Student: The target is a GNAT family acetyltransferase from Clostridium: MNDLKWEPLSVNHAEELLALWGDSDVIRYTAIPAPCSLEQIRSRIDSLSAFDVFVIRMEGEAMGVVGCIRMDGPGERYGVFYQLKKIFWGKGFATRAVEQLLMKMKEKSSSAVFYADVVAGNIASEKILRHFHFHCISVEEDGFERDGIKRAVRKYKL

The starting design is a 66-residue minibinder: SRIREILLKMLAALERTGVNPKLERDVRRLIRKVDAGQEGAVRYLVAKYLLNYDFSPDGKVPADPN

In silico complex, binder last:
């Protein structure tokens, strides 16, 4: 059951992540344009590889990306994000990945505090955060816009 | 620094398109923070921008709606 593999994000993942960042349903709550070229994906990966971002793999399949990025300020504060390929939705895989992330980070720092942002309407992402008992601490009205439609961004803390 | 290089890449994309002056100003502010030794303060924001926008040379940065 715990066969999730965590690989530092690198440009070698670009072709495997086409089904992630080239999927209009996955990028719905981002400003990433669709369709997305492999060259654009390589460029994004090259920049993102400067951060603690990981490809999550199960049985040879790259499922998506998860990141845990140290935030400035007092204490051990981390911003968390996750995106999975659509074929892996609704099967508990994102929940398993977030669980492993939180456990590993708490082992390294028992005082770690976690933050995550969710665009209003992204019910799947919000369900995962509620499962781990994140609570909403603020709402940025009109914090997100795509195709002329504005949505709130809900900021969560654990 | 690597974060400064990334911010300059983001700025080049914003200047090339010219359609989001608010984000362009924000990125310039972040570069100034890095030059003032405050790289830790900008890392999370940079990662968030990279996850939400396409700053590749051929990418399309969305227009500022306001």

How does it sit?

Tutor: Every structure and binding outcome here comes from computation, not experiment. The binder's third helix lays Tyr44, Ala47, Leu50 and Leu51 across a hydrophobic patch formed by target Leu48, Phe51, Ile69, Met71 and Phe81. From its first helix, Arg2 forms a salt bridge with target Asp46, while its trailing loop reaches target Ala31, Pro33 and Gln40.

Student: With that as the parent sequence, which direction does binding move in the trial of p.Arg2Thr and p.Leu50Lys?

Tutor: Sharply downward, in the prediction, and no reliable pose emerges. Threonine is too short and lacks the charge to replace Arg2 at target Asp46, and lysine brings a charge to where Leu50 meets target Leu48 and Phe51. Either could be responsible.

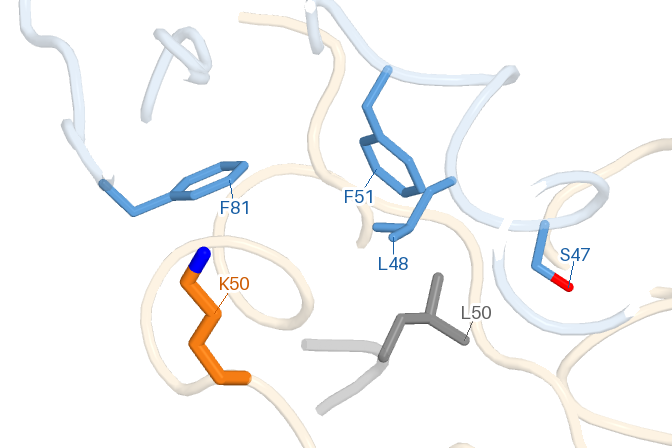
Replacement p.Leu50Lys is overlaid on the parent pose by target Leu48 and Phe51, with the old side chain gray, the new orange and target residues blue. The close-ups each come from a single predicted structure, whose polar contacts are dashed; only those that persist from model to model count as bonds in the text.

Student: Should I expect p.Gly40Asn with p.Tyr53Lys to leave binding intact, or change it?

Tutor: Expect a change for the worse. Binder position 40 still grazes target Asp72, and position 53 still rests on target Ala31. But the pose shifts, and hydrogen bonds to target Ile32 and Gln40 disappear. Perhaps the aromatic ring or the flexible glycine helps seat the binder.

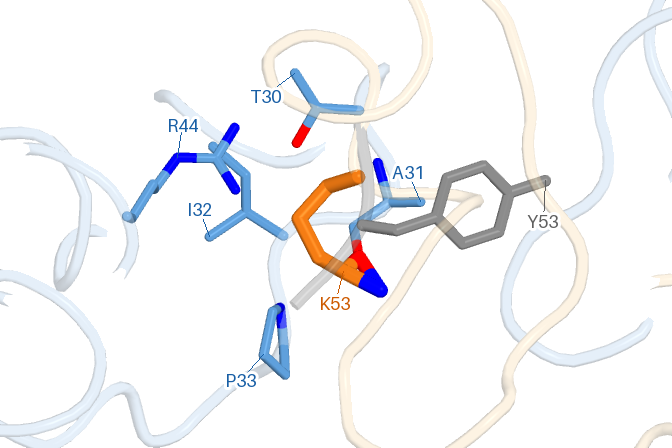
Replacement p.Tyr53Lys appears beside target Ala31, Ile32 and Pro33.

Student: Does p.Lys9Asn with p.Tyr44Val reduce affinity?

Tutor: Yes, predicted affinity falls greatly, and the binder's placement becomes uncertain. In the parent sequence, Lys9 hydrogen-bonds to target Ser47, and Tyr44 covers target Ile69, Met71 and Gly79. The shorter side chains probably cannot span those distances.

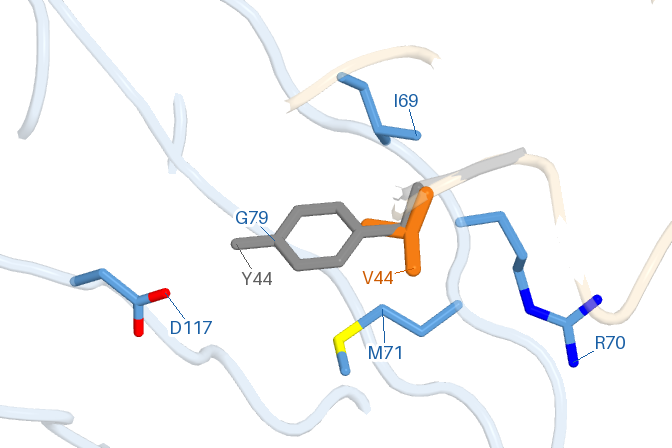
Replacement p.Tyr44Val is shown with target Ile69, Met71 and Gly79.

Student: Could p.Lys60Thr give the binder a tighter hold?

Tutor: Yes, a tighter predicted hold, so this becomes the parent sequence. Either residue only brushes target Pro33. Elsewhere, the backbone of binder Leu50 gains a hydrogen bond to target Arg44, so the benefit may be indirect.

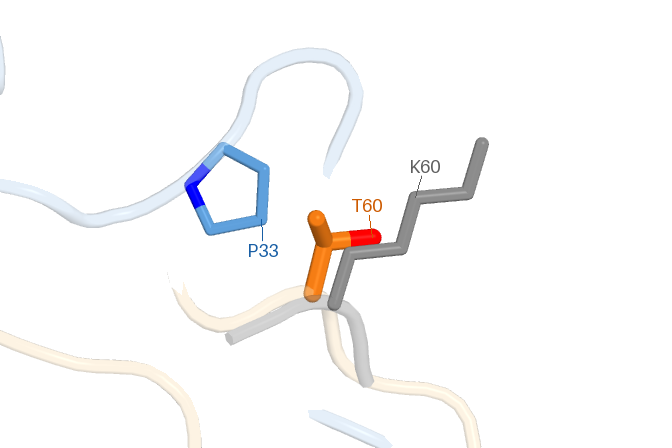
Replacement p.Lys60Thr lies near target Pro33.

Student: Which way does binding move with p.Glu15Arg, p.Leu45Gln and p.Leu51Met?

Tutor: Upward, as modelled, and all three are carried forward. Binder positions 15 and 45 make no lasting target contact. Met51 keeps leucine's packing against target Leu48 and Phe81 and also reaches target Gln83. Its longer, flexible chain may fit better, though this trial alone cannot assign credit.

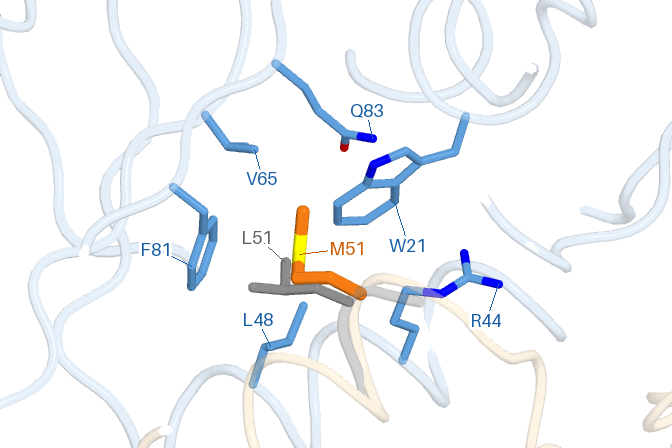
Replacement p.Leu51Met sits among target Trp21, Leu48, Phe81 and Gln83.

Student: Should p.Arg43Tyr leave binding intact, or change it?

Tutor: It leaves predicted binding about the same, and the parent sequence keeps Arg43. Tyrosine stays against target Phe51 and adds target Ile69, so an extra contact need not bring a gain.

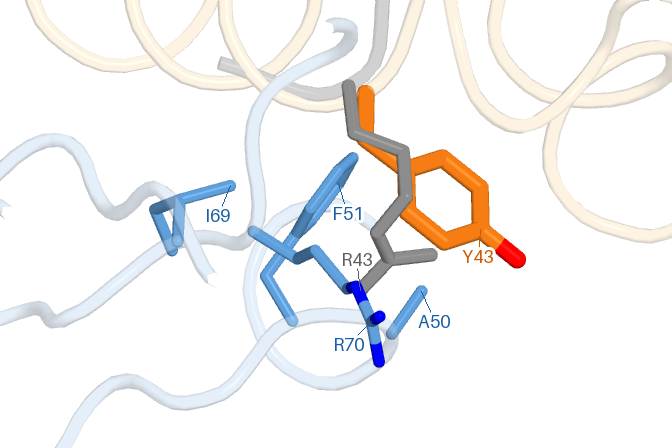
Replacement p.Arg43Tyr is drawn with target Phe51 and Ile69.

Student: Does the reversal p.Met51Leu reduce affinity?

Tutor: Yes, computed affinity drops, so Met51 stays. Leucine still meets target Leu48 and Phe81 but no longer touches target Gln83. This isolates one of the three earlier replacements and suggests that methionine's reach matters.

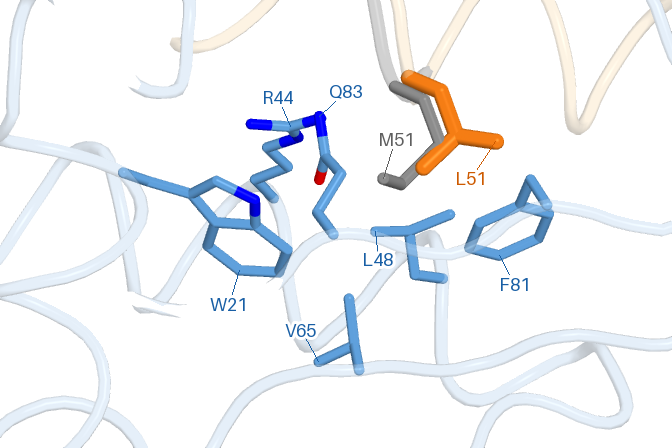
Replacement p.Met51Leu appears with target Leu48, Phe81 and Gln83.

Student: Could p.Tyr44Glu with p.Lys48Arg tighten the hold?

Tutor: No, the modelled hold is far looser. Binder Arg48 preserves the salt bridge to target Asp117, but Glu44 loses target Gly79 and sets a charge against target Ile69 and Met71, probably a poor match. The pose also shifts, and binder Arg2 loses its salt bridge.

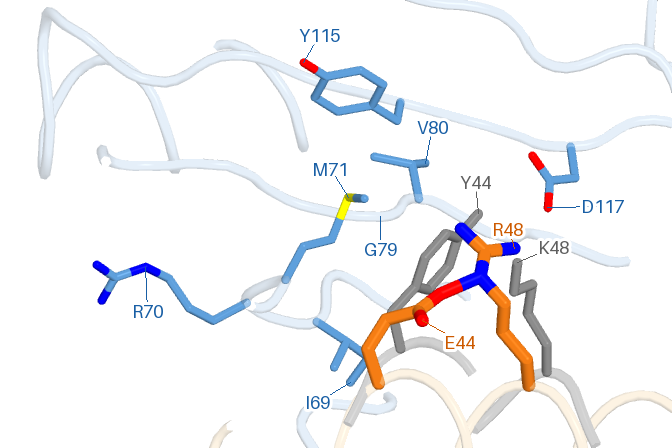
Replacements p.Tyr44Glu and p.Lys48Arg are shown by target Ile69, Met71 and Asp117.

Student: Where does binding go with p.Tyr44Thr, p.Asp54Asn and p.Asp58Gln?

Tutor: Steeply downward, by prediction, without a dependable pose. In the parent sequence, Asp54 and the backbone of Asp58 hydrogen-bond to target Gln40, so those replacements may contribute. Still, valine, glutamate and threonine at binder position 44 all accompany large losses, which suggests that the broad ring matters.

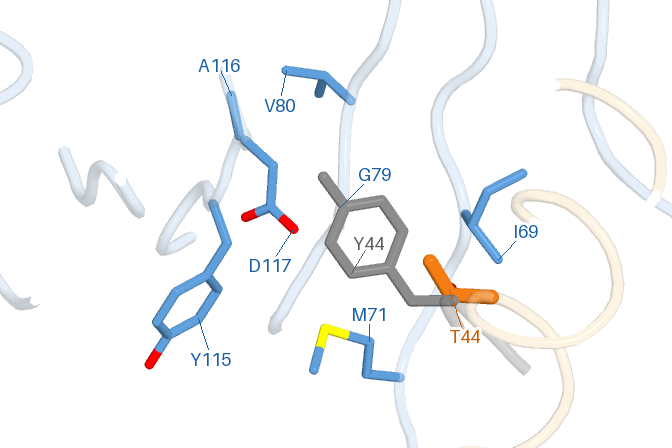
Replacement p.Tyr44Thr is overlaid on the parent pose near target Ile69, Met71 and Gly79.

Student: Should I expect p.Lys9Arg with p.Met51Leu to preserve binding, or alter it?

Tutor: Expect it to worsen. Binder Arg9 trades hydrogen bonding to target Ser43 for a salt bridge with target Asp46, while Leu51 again falls short of target Gln83. The new charge pair apparently cannot make up for losing methionine.

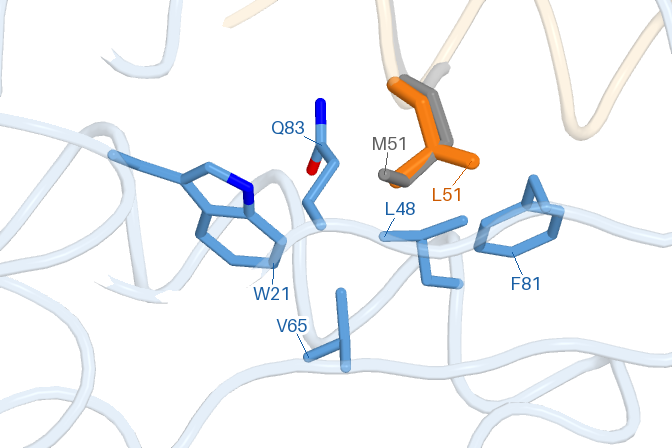
Replacement p.Met51Leu is drawn among target Trp21, Phe81 and Gln83.

Student: Does p.Arg2Tyr reduce affinity?

Tutor: Yes, the predicted reduction is large. Tyrosine rests on target Ala50, giving up arginine's salt bridge to target Asp46 and its hydrogen bond to that residue's backbone. Binder Lys9 also lets go of target Ser43. Arginine seems to anchor the first helix.

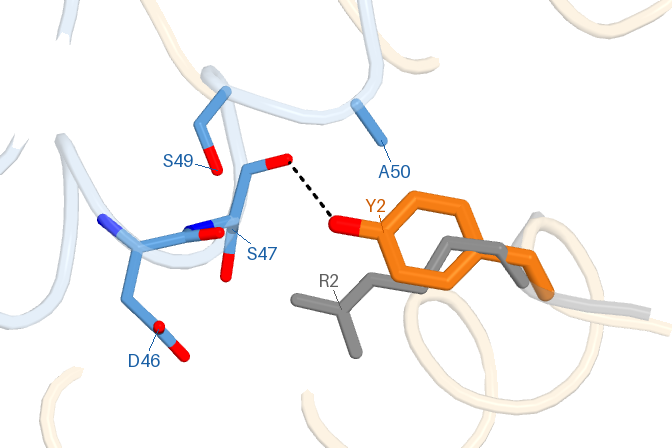
Replacement p.Arg2Tyr appears beside target Asp46 and Ala50.

Student: Could p.Ala47Met give a firmer hold?

Tutor: No, a much looser one is predicted. Methionine keeps alanine's contacts with target Phe51 and Ile69 and adds target Phe81, while binder Asp58 loses its hydrogen bond to target Gln40. Crowding is plausible, but the contacts alone do not explain so large a loss.

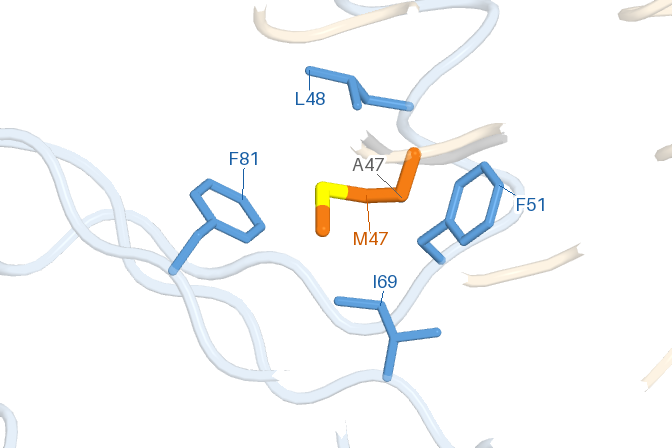
Replacement p.Ala47Met sits by target Phe51, Ile69 and Phe81.

Student: Which direction does binding move with p.Arg2Tyr and p.Ala47Val together?

Tutor: Downward in the model, though less than with p.Arg2Tyr alone. Binder Tyr2 again forfeits target Asp46, but Lys9 now pairs with that aspartate, and Val47 reaches target Phe81. Valine may therefore soften the loss, but the parent sequence stands.

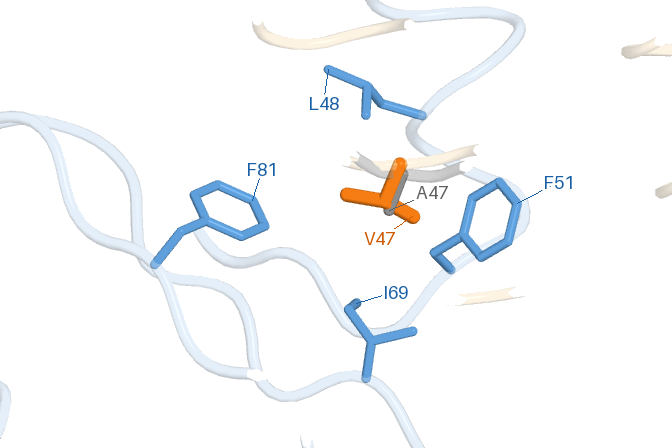
Replacement p.Ala47Val is shown with target Phe51, Ile69 and Phe81.

Student: Would p.Lys9His, p.Met51Val and p.Pro65Glu leave binding intact, or change it?

Tutor: They change predicted binding for the worse. Binder His9 loses the hydrogen bonds to target Ser43 and Ser47, Val51 misses target Gln83, and Glu65 puts a negative charge beside target Glu145. Each could contribute.

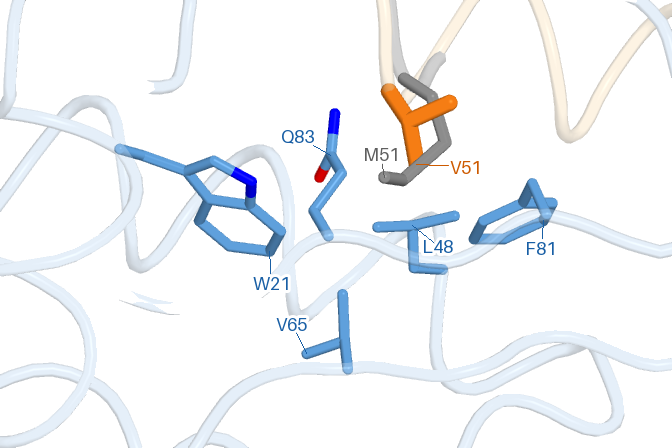
Replacement p.Met51Val lies among target Leu48, Phe81 and Gln83.

Student: Does p.Lys48Leu with p.Asn52Gly lower affinity?

Tutor: Yes, modelled affinity is lower. Leucine at binder position 48 cannot form lysine's salt bridge with target Asp117. Binder Gly52 keeps the backbone hydrogen bond to target Ala31, though glycine may loosen the helix end. The pose shifts, and binder Asp54 loses its hydrogen bond to target Gln40.

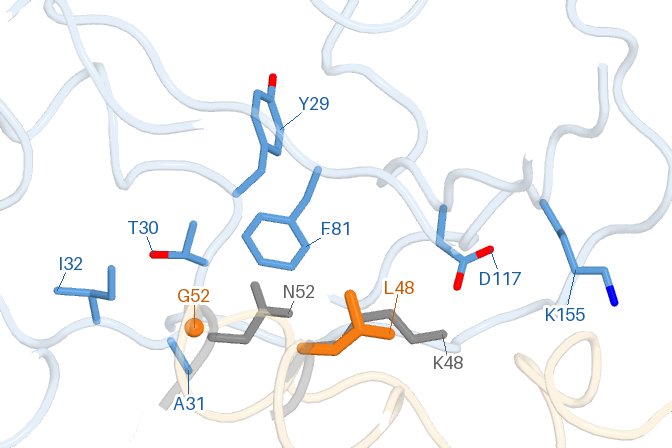
Replacements p.Asn52Gly and p.Lys48Leu appear with target Ala31, Phe81 and Asp117.

Student: Could p.Asn52Asp with p.Ala63Ile give a tighter hold?

Tutor: Yes, the predicted hold is tighter, and both enter the parent sequence. Local contacts do not explain it: binder Asp52 keeps the same backbone bond to target Ala31, and position 63 still has no persistent target contact. Elsewhere, binder Lys22 gains a salt bridge with target Glu140, and Tyr44 reaches target Val80. Binder Lys48 loses its salt bridge but escapes the like charge of target Lys155, while binder Asp26 nears that of target Glu140.

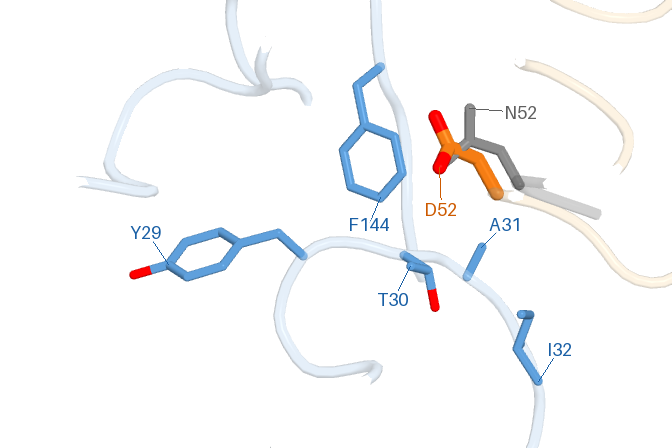
Replacement p.Asn52Asp is drawn beside target Ala31, Ile32 and Phe144.

Student: Which design comes out best overall?

Tutor: The one carrying p.Glu15Arg, p.Leu45Gln, p.Leu51Met, p.Asn52Asp, p.Lys60Thr and p.Ala63Ile. Its interface is confidently modelled, and its predicted binding is far better than the starting design's: SRIREILLKMLAALRRTGVNPKLERDVRRLIRKVDAGQEGAVRYQVAKYLMDYDFSPDGTVPIDPN

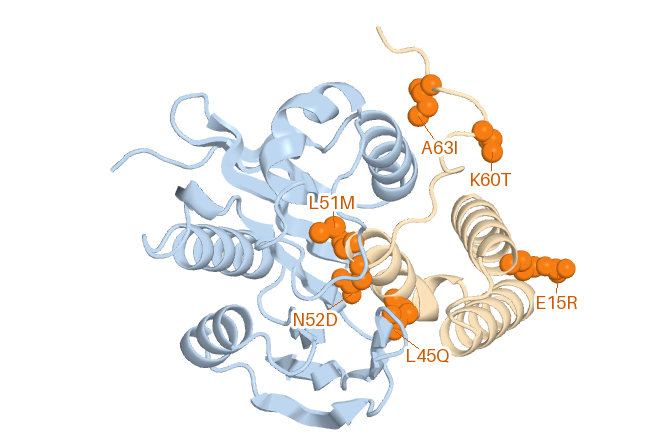
The whole final complex shows the target in pale blue and the binder in pale orange, with side chains that differ from the start as orange spheres.

Student: So what does this target want from a binder?

Tutor: The predictions favor a helix fitted closely to its hydrophobic patch. That means a broad ring at binder position 44 over target Ile69 and Met71, a small residue at 47, leucine at 50, and methionine at 51 reaching target Trp21 and Gln83. Around the patch, they favor binder Arg2 against target Asp46. The best design also has binder Lys9 at target Ser43 and Ser47, Lys22 at target Glu140, and Asp54 at target Gln40 and Arg44.

The predictions argue against tyrosine at binder position 2, methionine at 47 and a shorter, branched chain at 51. They also disfavor small or charged residues at 44 and lysine at 50, though that evidence comes only from combined replacements.